Recognizing the helical face of a P-II family nitrogen regulator

On this face of a P-II family nitrogen regulator from a Dehalococcoidia bacterium, exposed methionines and alanines lie among lysines and acidic residues. A binder, here an antibody Fv, has to cover nonpolar surface while compensating any charges it takes out of water. All structures and outcomes below come from computational prediction rather than measurement, and real binding may differ.

Target: MIKIEAVIKPEKATEIGMALMDAGVGGYFLSNVTGKGNEKGIEVTTGGTKKFRRATVPKTIITTVVDESQKEMVISILLKNAKTGDGEIGDGKIFISNVEEVIRVRTNERGKEAL

Starting Fv: VH: EVQLVQSGAEVKKPGASVKVSCKASGYTIIDYWMYWVRQAPGQGLEWIGEIKPFDGSTNFNEKFKSRATLTVDTSTSTAYLELSSLRSEDTAVYYCARGFVLRYWGQGTLVTVSS VL: DIQMTQSPSSLSASVGDRVTITCKASQNVKSVLAWFQQKPGKAPKGLIYSASRLQSGVPSRFSGSGSGTDFTLTISSLQPEDFATYYCQQQYSDLWTFGQGTKVEIK

Computed backbone of the complex, before any changes:
Amino acid sequence: MIKIEAVIKPEKATEIGMALMDAGVGGYFLSNVTGKGNEKGIEVTTGGTKKFRRATVPKTIITTVVDESQKEMVISILLKNAKTGDGEIGDGKIFISNVEEVIRVRTNERGKEAL
Amino acid sequence: EVQLVQSGAEVKKPGASVKVSCKASGYTIIDYWMYWVRQAPGQGLEWIGEIKPFDGSTNFNEKFKSRATLTVDTSTSTAYLELSSLRSEDTAVYYCARGFVLRYWGQGTLVTVSS
Amino acid sequence: DIQMTQSPSSLSASVGDRVTITCKASQNVKSVLAWFQQKPGKAPKGLIYSASRLQSGVPSRFSGSGSGTDFTLTISSLQPEDFATYYCQQQYSDLWTFGQGTKVEIK
């Protein structure tokens, strides 16, 4: 089983979630986070001469666990959303990891059946 | 009961423009990507482009990019394809379709371009 | 551009026959491939997505297989309503492309 986590713009979460569900993904999670990447720094002066930069922006992590046969379709959906041109700053990132086992807490089902 | 109902057949002369409508019902049009596909008589299917109604962003088959415009009017739940500088080879049935897996299709709109 | 080539261009078959249609991509499309059925005068109908997953409401006699560049649509026991033209489509690249179609005719 594969866990896919995509860092996306918060305003894209609904349409990406709907595209995943429409394509037969069993479910997904959204987490609101702040992230740092390529940034337009904010230089501020406090107490006269001090400078510092704030570089975090609001992001959403959309997370789904899918069977291997769904992996590439999920990636293609996520990439199609992110490609609004030449891949602008903040278009997102996709993290792919193996999931050793999924266990449904209510029933103790394991593996694909627990999804 | 998702439905996509398209405007009626059009006859145009070369050099004119056509605007095909696709009225959506049974879902919230802003939440799903809309795709446009055409089929010349006796020929296969050709992807034209897509619109993401939430922010109006579009992607096009490069073949159509200079002549095609996709829009959505959320107040009437209607998507539009406008194709300009029509040629005889633009004679086709034009379809709208919803979702990455193209599960829901409009009935098609025949556009005939003849002198 | 990723070219999609279907084989055969047409075939004749009888009710009950097992029918196999192939689709070859000019480049690796992973498993991001769909199959459609189209009857004359109608819009296409989705059958298979992600190479092997059935669309909702599609009979289990339809199946898809393959990955990379070589894909197959199989109808295990052809029914009268299955006489149609079938198209494959890759959705892997930014430019979506369809195969040229395979017409399945009654023998």

Binder residues are marked HC (heavy chain) or LC (light chain), and unmarked residues are the target's. Numbering runs sequentially along each chain. Each mutant is built on and compared with the template, the best design so far.

1. HC F54D with HC F100W is predicted to impair binding severely. In the template, HC F54 in CDR-H2 rests against target E11, and HC F100 in CDR-H3 covers S76, I77 and K80. The mutant cannot be placed reliably. Aspartate may repel E11, or the larger indole may crowd the helix.

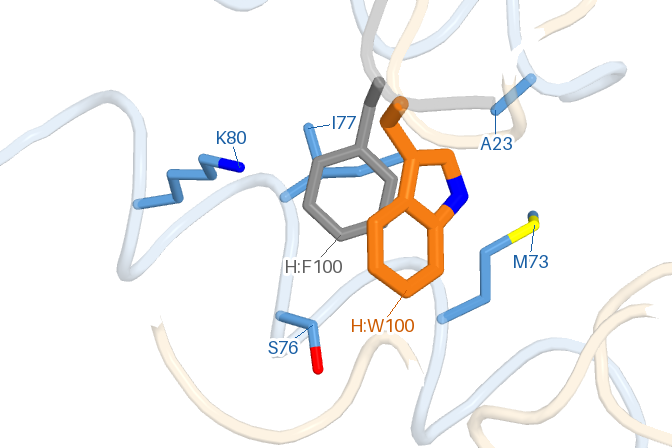
HC F100W beside target M73, S76, I77 and K80, with the old side chain gray, the new one orange and target residues blue. These views use one predicted model apiece and draw its polar contacts as dashes; the discussion ignores those that don't recur across predictions.

2. HC Y35D with HC E50K scores far below the template. HC E50 in CDR-H2 forms a salt bridge with target K80, which HC Y35 in CDR-H1 only grazes. No dependable pose emerges after the swaps, plausibly because lysine now faces lysine and the new aspartate cannot compensate.

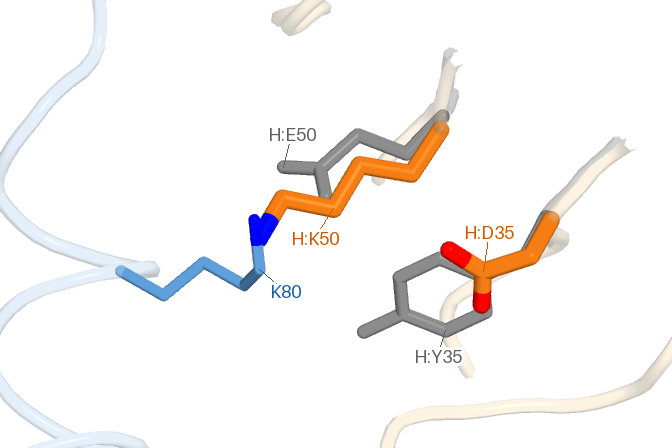
HC E50K and HC Y35D near target K80, with the mutant laid onto the template's pose.

3. HC F54R with HC S57G, both in CDR-H2, leaves the prediction essentially unchanged. Arginine trades packing on target E11 for glancing contact with T14 and E15, while glycine drops a faint contact with T84. HC E50 also stops packing on K80. The template stays.

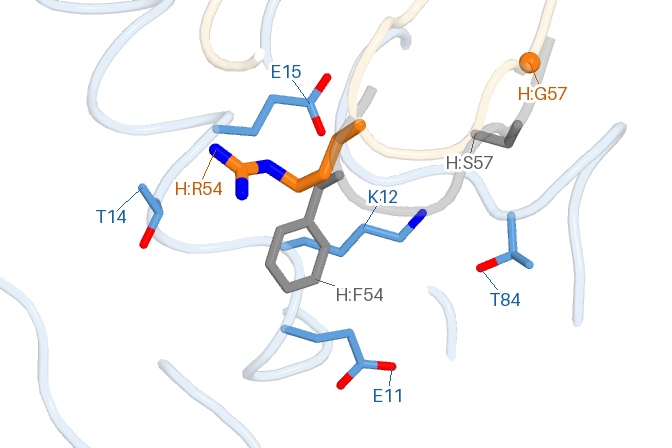
HC F54R and HC S57G with target E11, T14, E15 and T84.

4. With LC V32T and LC R53T, the modelled interface deteriorates sharply. LC V32 in CDR-L1 sits against target E72, M73 and S76, and LC R53 in CDR-L2 against Q70. The mutant's placement is uncertain. One threonine may bury an unpaired hydroxyl, and the other may fall short of Q70.

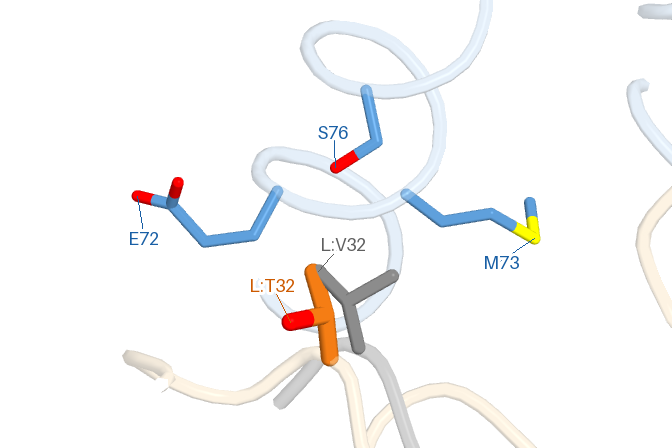
LC V32T with target E72, M73 and S76.

5. HC E50M, HC Y104S and LC R53E together come out far behind in the prediction. Methionine cannot keep the salt bridge to target K80, while the other swaps replace residues that brush D22 and lean on Q70. With no trustworthy pose, the cause is unclear, though mutant 2 also removes the HC E50 carboxylate.

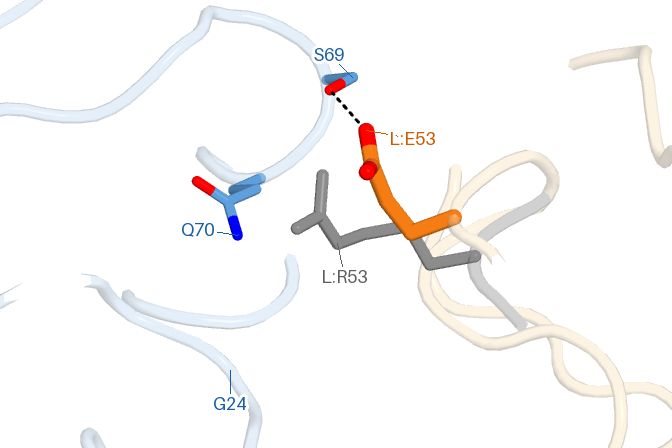
LC R53E with target G24, S69 and Q70.

6. HC F54R with LC S31T is predicted to improve binding and becomes the template. Arginine again leaves target E11 to skim T14 and E15, and the CDR-L1 threonine, like serine, hardly meets S69 and E72. HC K52 exchanges its hydrogen bond to the K80 backbone for packing on E15, and HC D55 loses its salt bridge to K12. These contacts do not readily explain the gain.

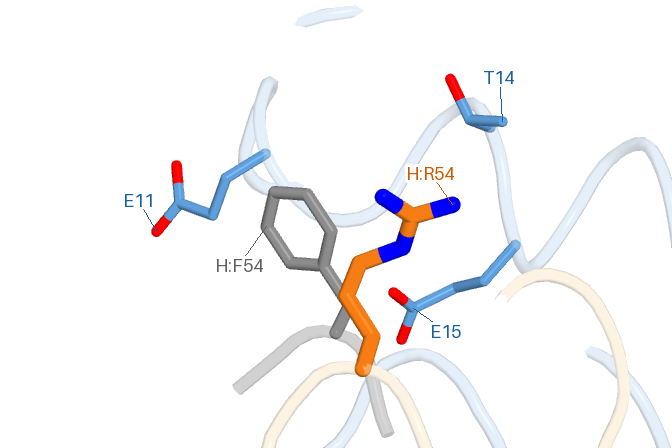
HC F54R with target E11, T14 and E15.

7. HC Y32L, HC S57E and HC V101I score above the template and are carried forward. Leucine in CDR-H1 keeps tyrosine's contacts with target M18 and D22 and adds A19. Glutamate just reaches K83 and G85, and isoleucine stays on A23. At D22, HC R103 gains a hydrogen bond to the backbone as HC R98 loses its salt bridge. Closer nonpolar fit may help, but no swap is isolated.

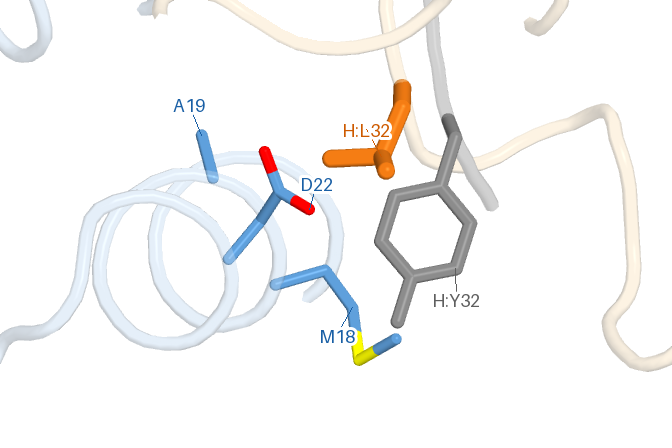
HC Y32L with target M18, A19 and D22.

8. HC L32H, HC R103Y and LC Y49R are predicted to destabilize the complex greatly. Histidine replaces leucine's packing with a hydrogen bond to target D22, while tyrosine forfeits the salt bridge and hydrogen bond that HC R103 makes there. The new framework arginine bonds to the A23 backbone and HC R98 regains D22, but these polar gains apparently cannot cover the losses.

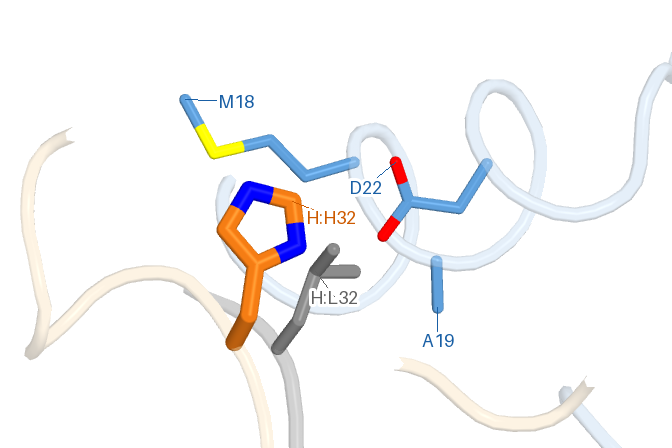
HC L32H with target M18, A19 and D22.

9. HC E57D with LC S50H falls far behind in the prediction. The shorter acid remains at the fringe of target K83 and G85. Histidine in CDR-L2 still lies on M73 but loses serine's hydrogen bond to the S69 backbone, and HC F100 slips off M73. A ring may be too bulky here.

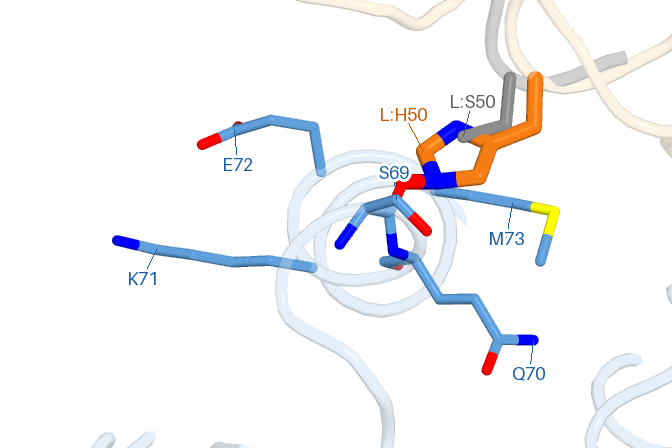
LC S50H with target S69, Q70, E72 and M73.

10. HC R54F with HC F100Y is predicted to impair binding heavily. The restored phenylalanine finds no steady partner. Tyrosine keeps target I77 and K80 but gives up M73 and S76, and a backbone hydrogen bond to D22 appears. HC L32 also leaves A19, suggesting that accommodating the hydroxyl shifts the loops.

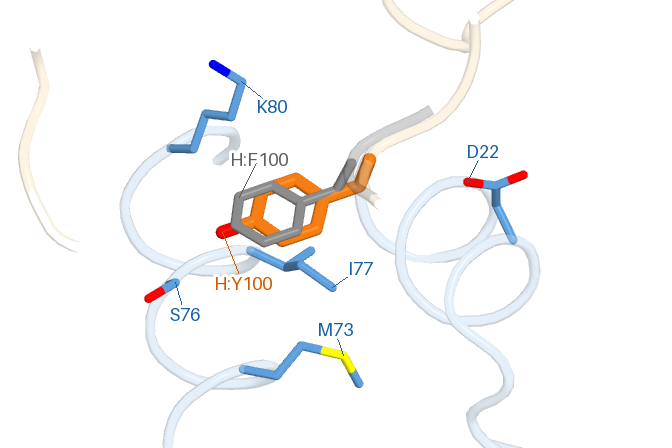
HC F100Y with target D22, M73, S76, I77 and K80.

11. HC D31V with LC S50E scores below the template. Valine in CDR-H1 adds target E15 to the existing M18 contact. Glutamate spreads over S69, Q70, E72 and M73, bonding to the backbone of M73 instead of S69. Contact broadens, but confining a carboxylate near E72 may cost more than it returns.

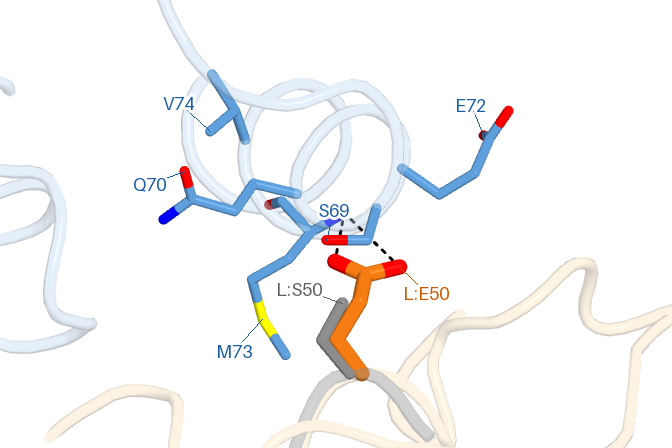
LC S50E with target S69, Q70, E72 and M73.

12. With HC L32Y, HC R54F and HC F100Y, the modelled interface deteriorates greatly. HC Y32 keeps target D22 but loses M18 and A19, and HC F54 settles on T14. HC Y100 packs on A23, M73 and I77, abandoning S76 and K80. As in mutant 10, which shares the latter two swaps, tyrosine fails to reproduce phenylalanine's footprint.

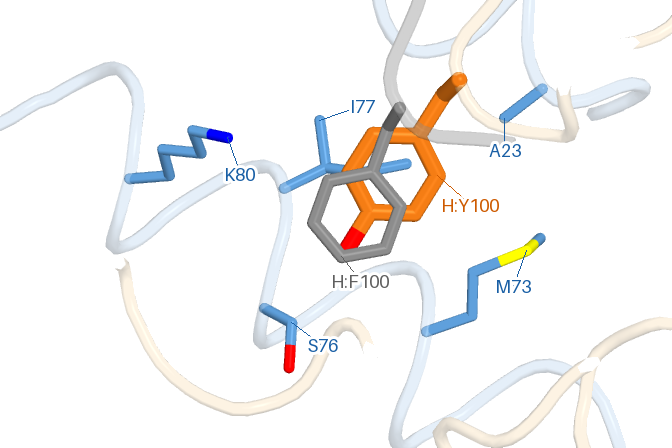
HC F100Y with target A23, M73, S76, I77 and K80.

13. HC W33I with HC D55E is predicted to stabilize the complex, and both swaps join the template. Isoleucine in CDR-H1 stays against target K80, though tryptophan's hydrogen bond to N81 goes. Glutamate forms a salt bridge with K12, despite nearby E15, where aspartate has no steady contact. HC E50 now packs on K80, and HC K52 bonds to the K80 and K83 backbones. Reduced bulk and longer reach may both contribute.

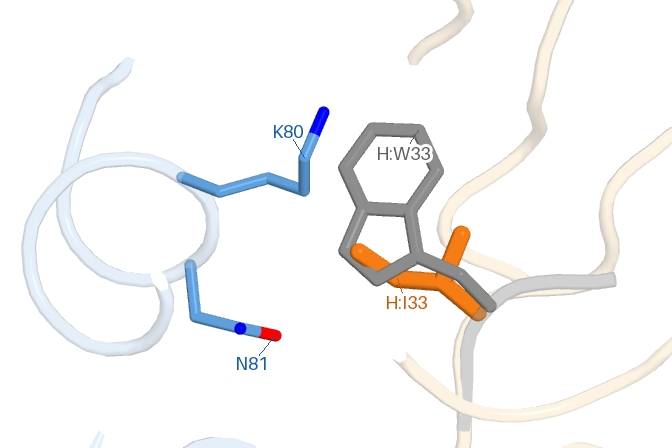
HC W33I with target K80 and N81.

14. HC D31S with HC L32V comes out behind in the prediction. Serine only brushes target M18, on which aspartate packs, and valine holds M18 but misses A19 and D22. The smaller side chains probably leave this helix less well covered.

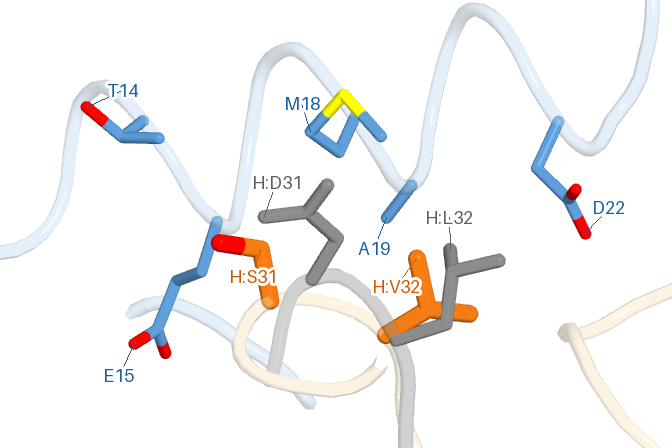
HC L32V and HC D31S with target M18, A19 and D22.

15. HC I29F with LC Q91S scores level with the template and is not kept. Neither residue at HC 29 steadily engages the target, and serine in CDR-L3 grazes S76 much as glutamine does. Both positions seem peripheral.

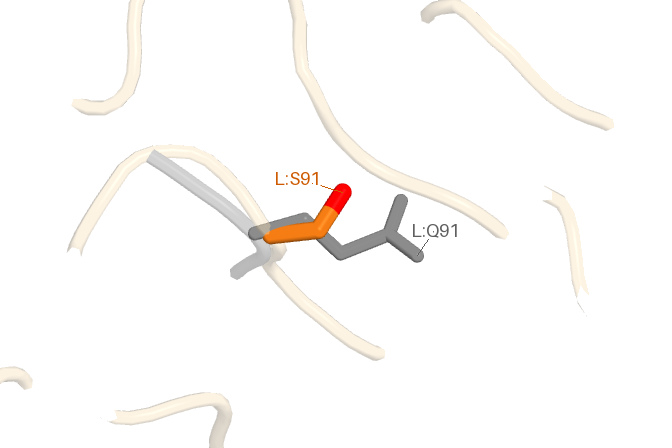
LC Q91S, with no target residue near enough to be drawn.

The best design is mutant 13, which scores far above the start and carries HC Y32L, HC W33I, HC F54R, HC D55E, HC S57E, HC V101I and LC S31T.

Final Fv: VH: EVQLVQSGAEVKKPGASVKVSCKASGYTIIDLIMYWVRQAPGQGLEWIGEIKPREGETNFNEKFKSRATLTVDTSTSTAYLELSSLRSEDTAVYYCARGFILRYWGQGTLVTVSS VL: DIQMTQSPSSLSASVGDRVTITCKASQNVKTVLAWFQQKPGKAPKGLIYSASRLQSGVPSRFSGSGSGTDFTLTISSLQPEDFATYYCQQQYSDLWTFGQGTKVEIK

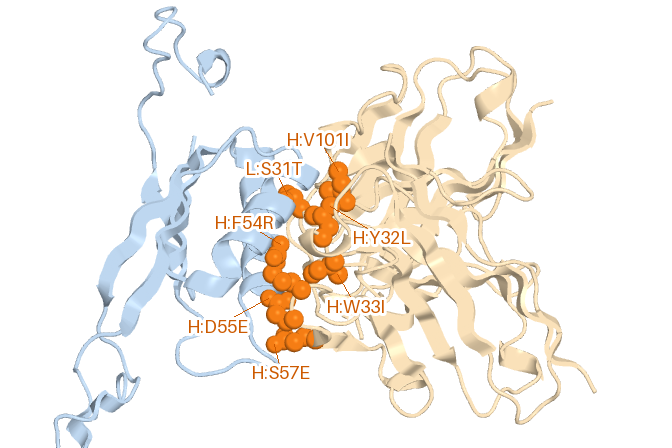
The final complex, with the target pale blue, the binder pale orange and side chains that differ from the start as orange spheres.

Because every mutant combines swaps, the preferences of single positions remain inferences. The predictions favor surrounding target K80 with an acid at HC 50 and nonpolar surfaces from HC I33, HC F100 and LC W96. HC F100 also spans M73, S76 and I77, while aliphatic HC L32 and HC I101 cover M18, A19 and A23. Around this core, the favored design pairs HC E55 with K12, HC R98 and HC R103 with D22, and the small LC S50 with the S69 backbone.

The predictions disfavor mutants that remove the acid at HC 50, enlarge or hydroxylate HC F100, put larger residues at LC 50, or make HC L32 shorter or aromatic. Those replacing LC R53, including one that also makes LC V32 polar, fare poorly too. Overall they favor snug nonpolar packing bordered by matched charges over simply adding contact.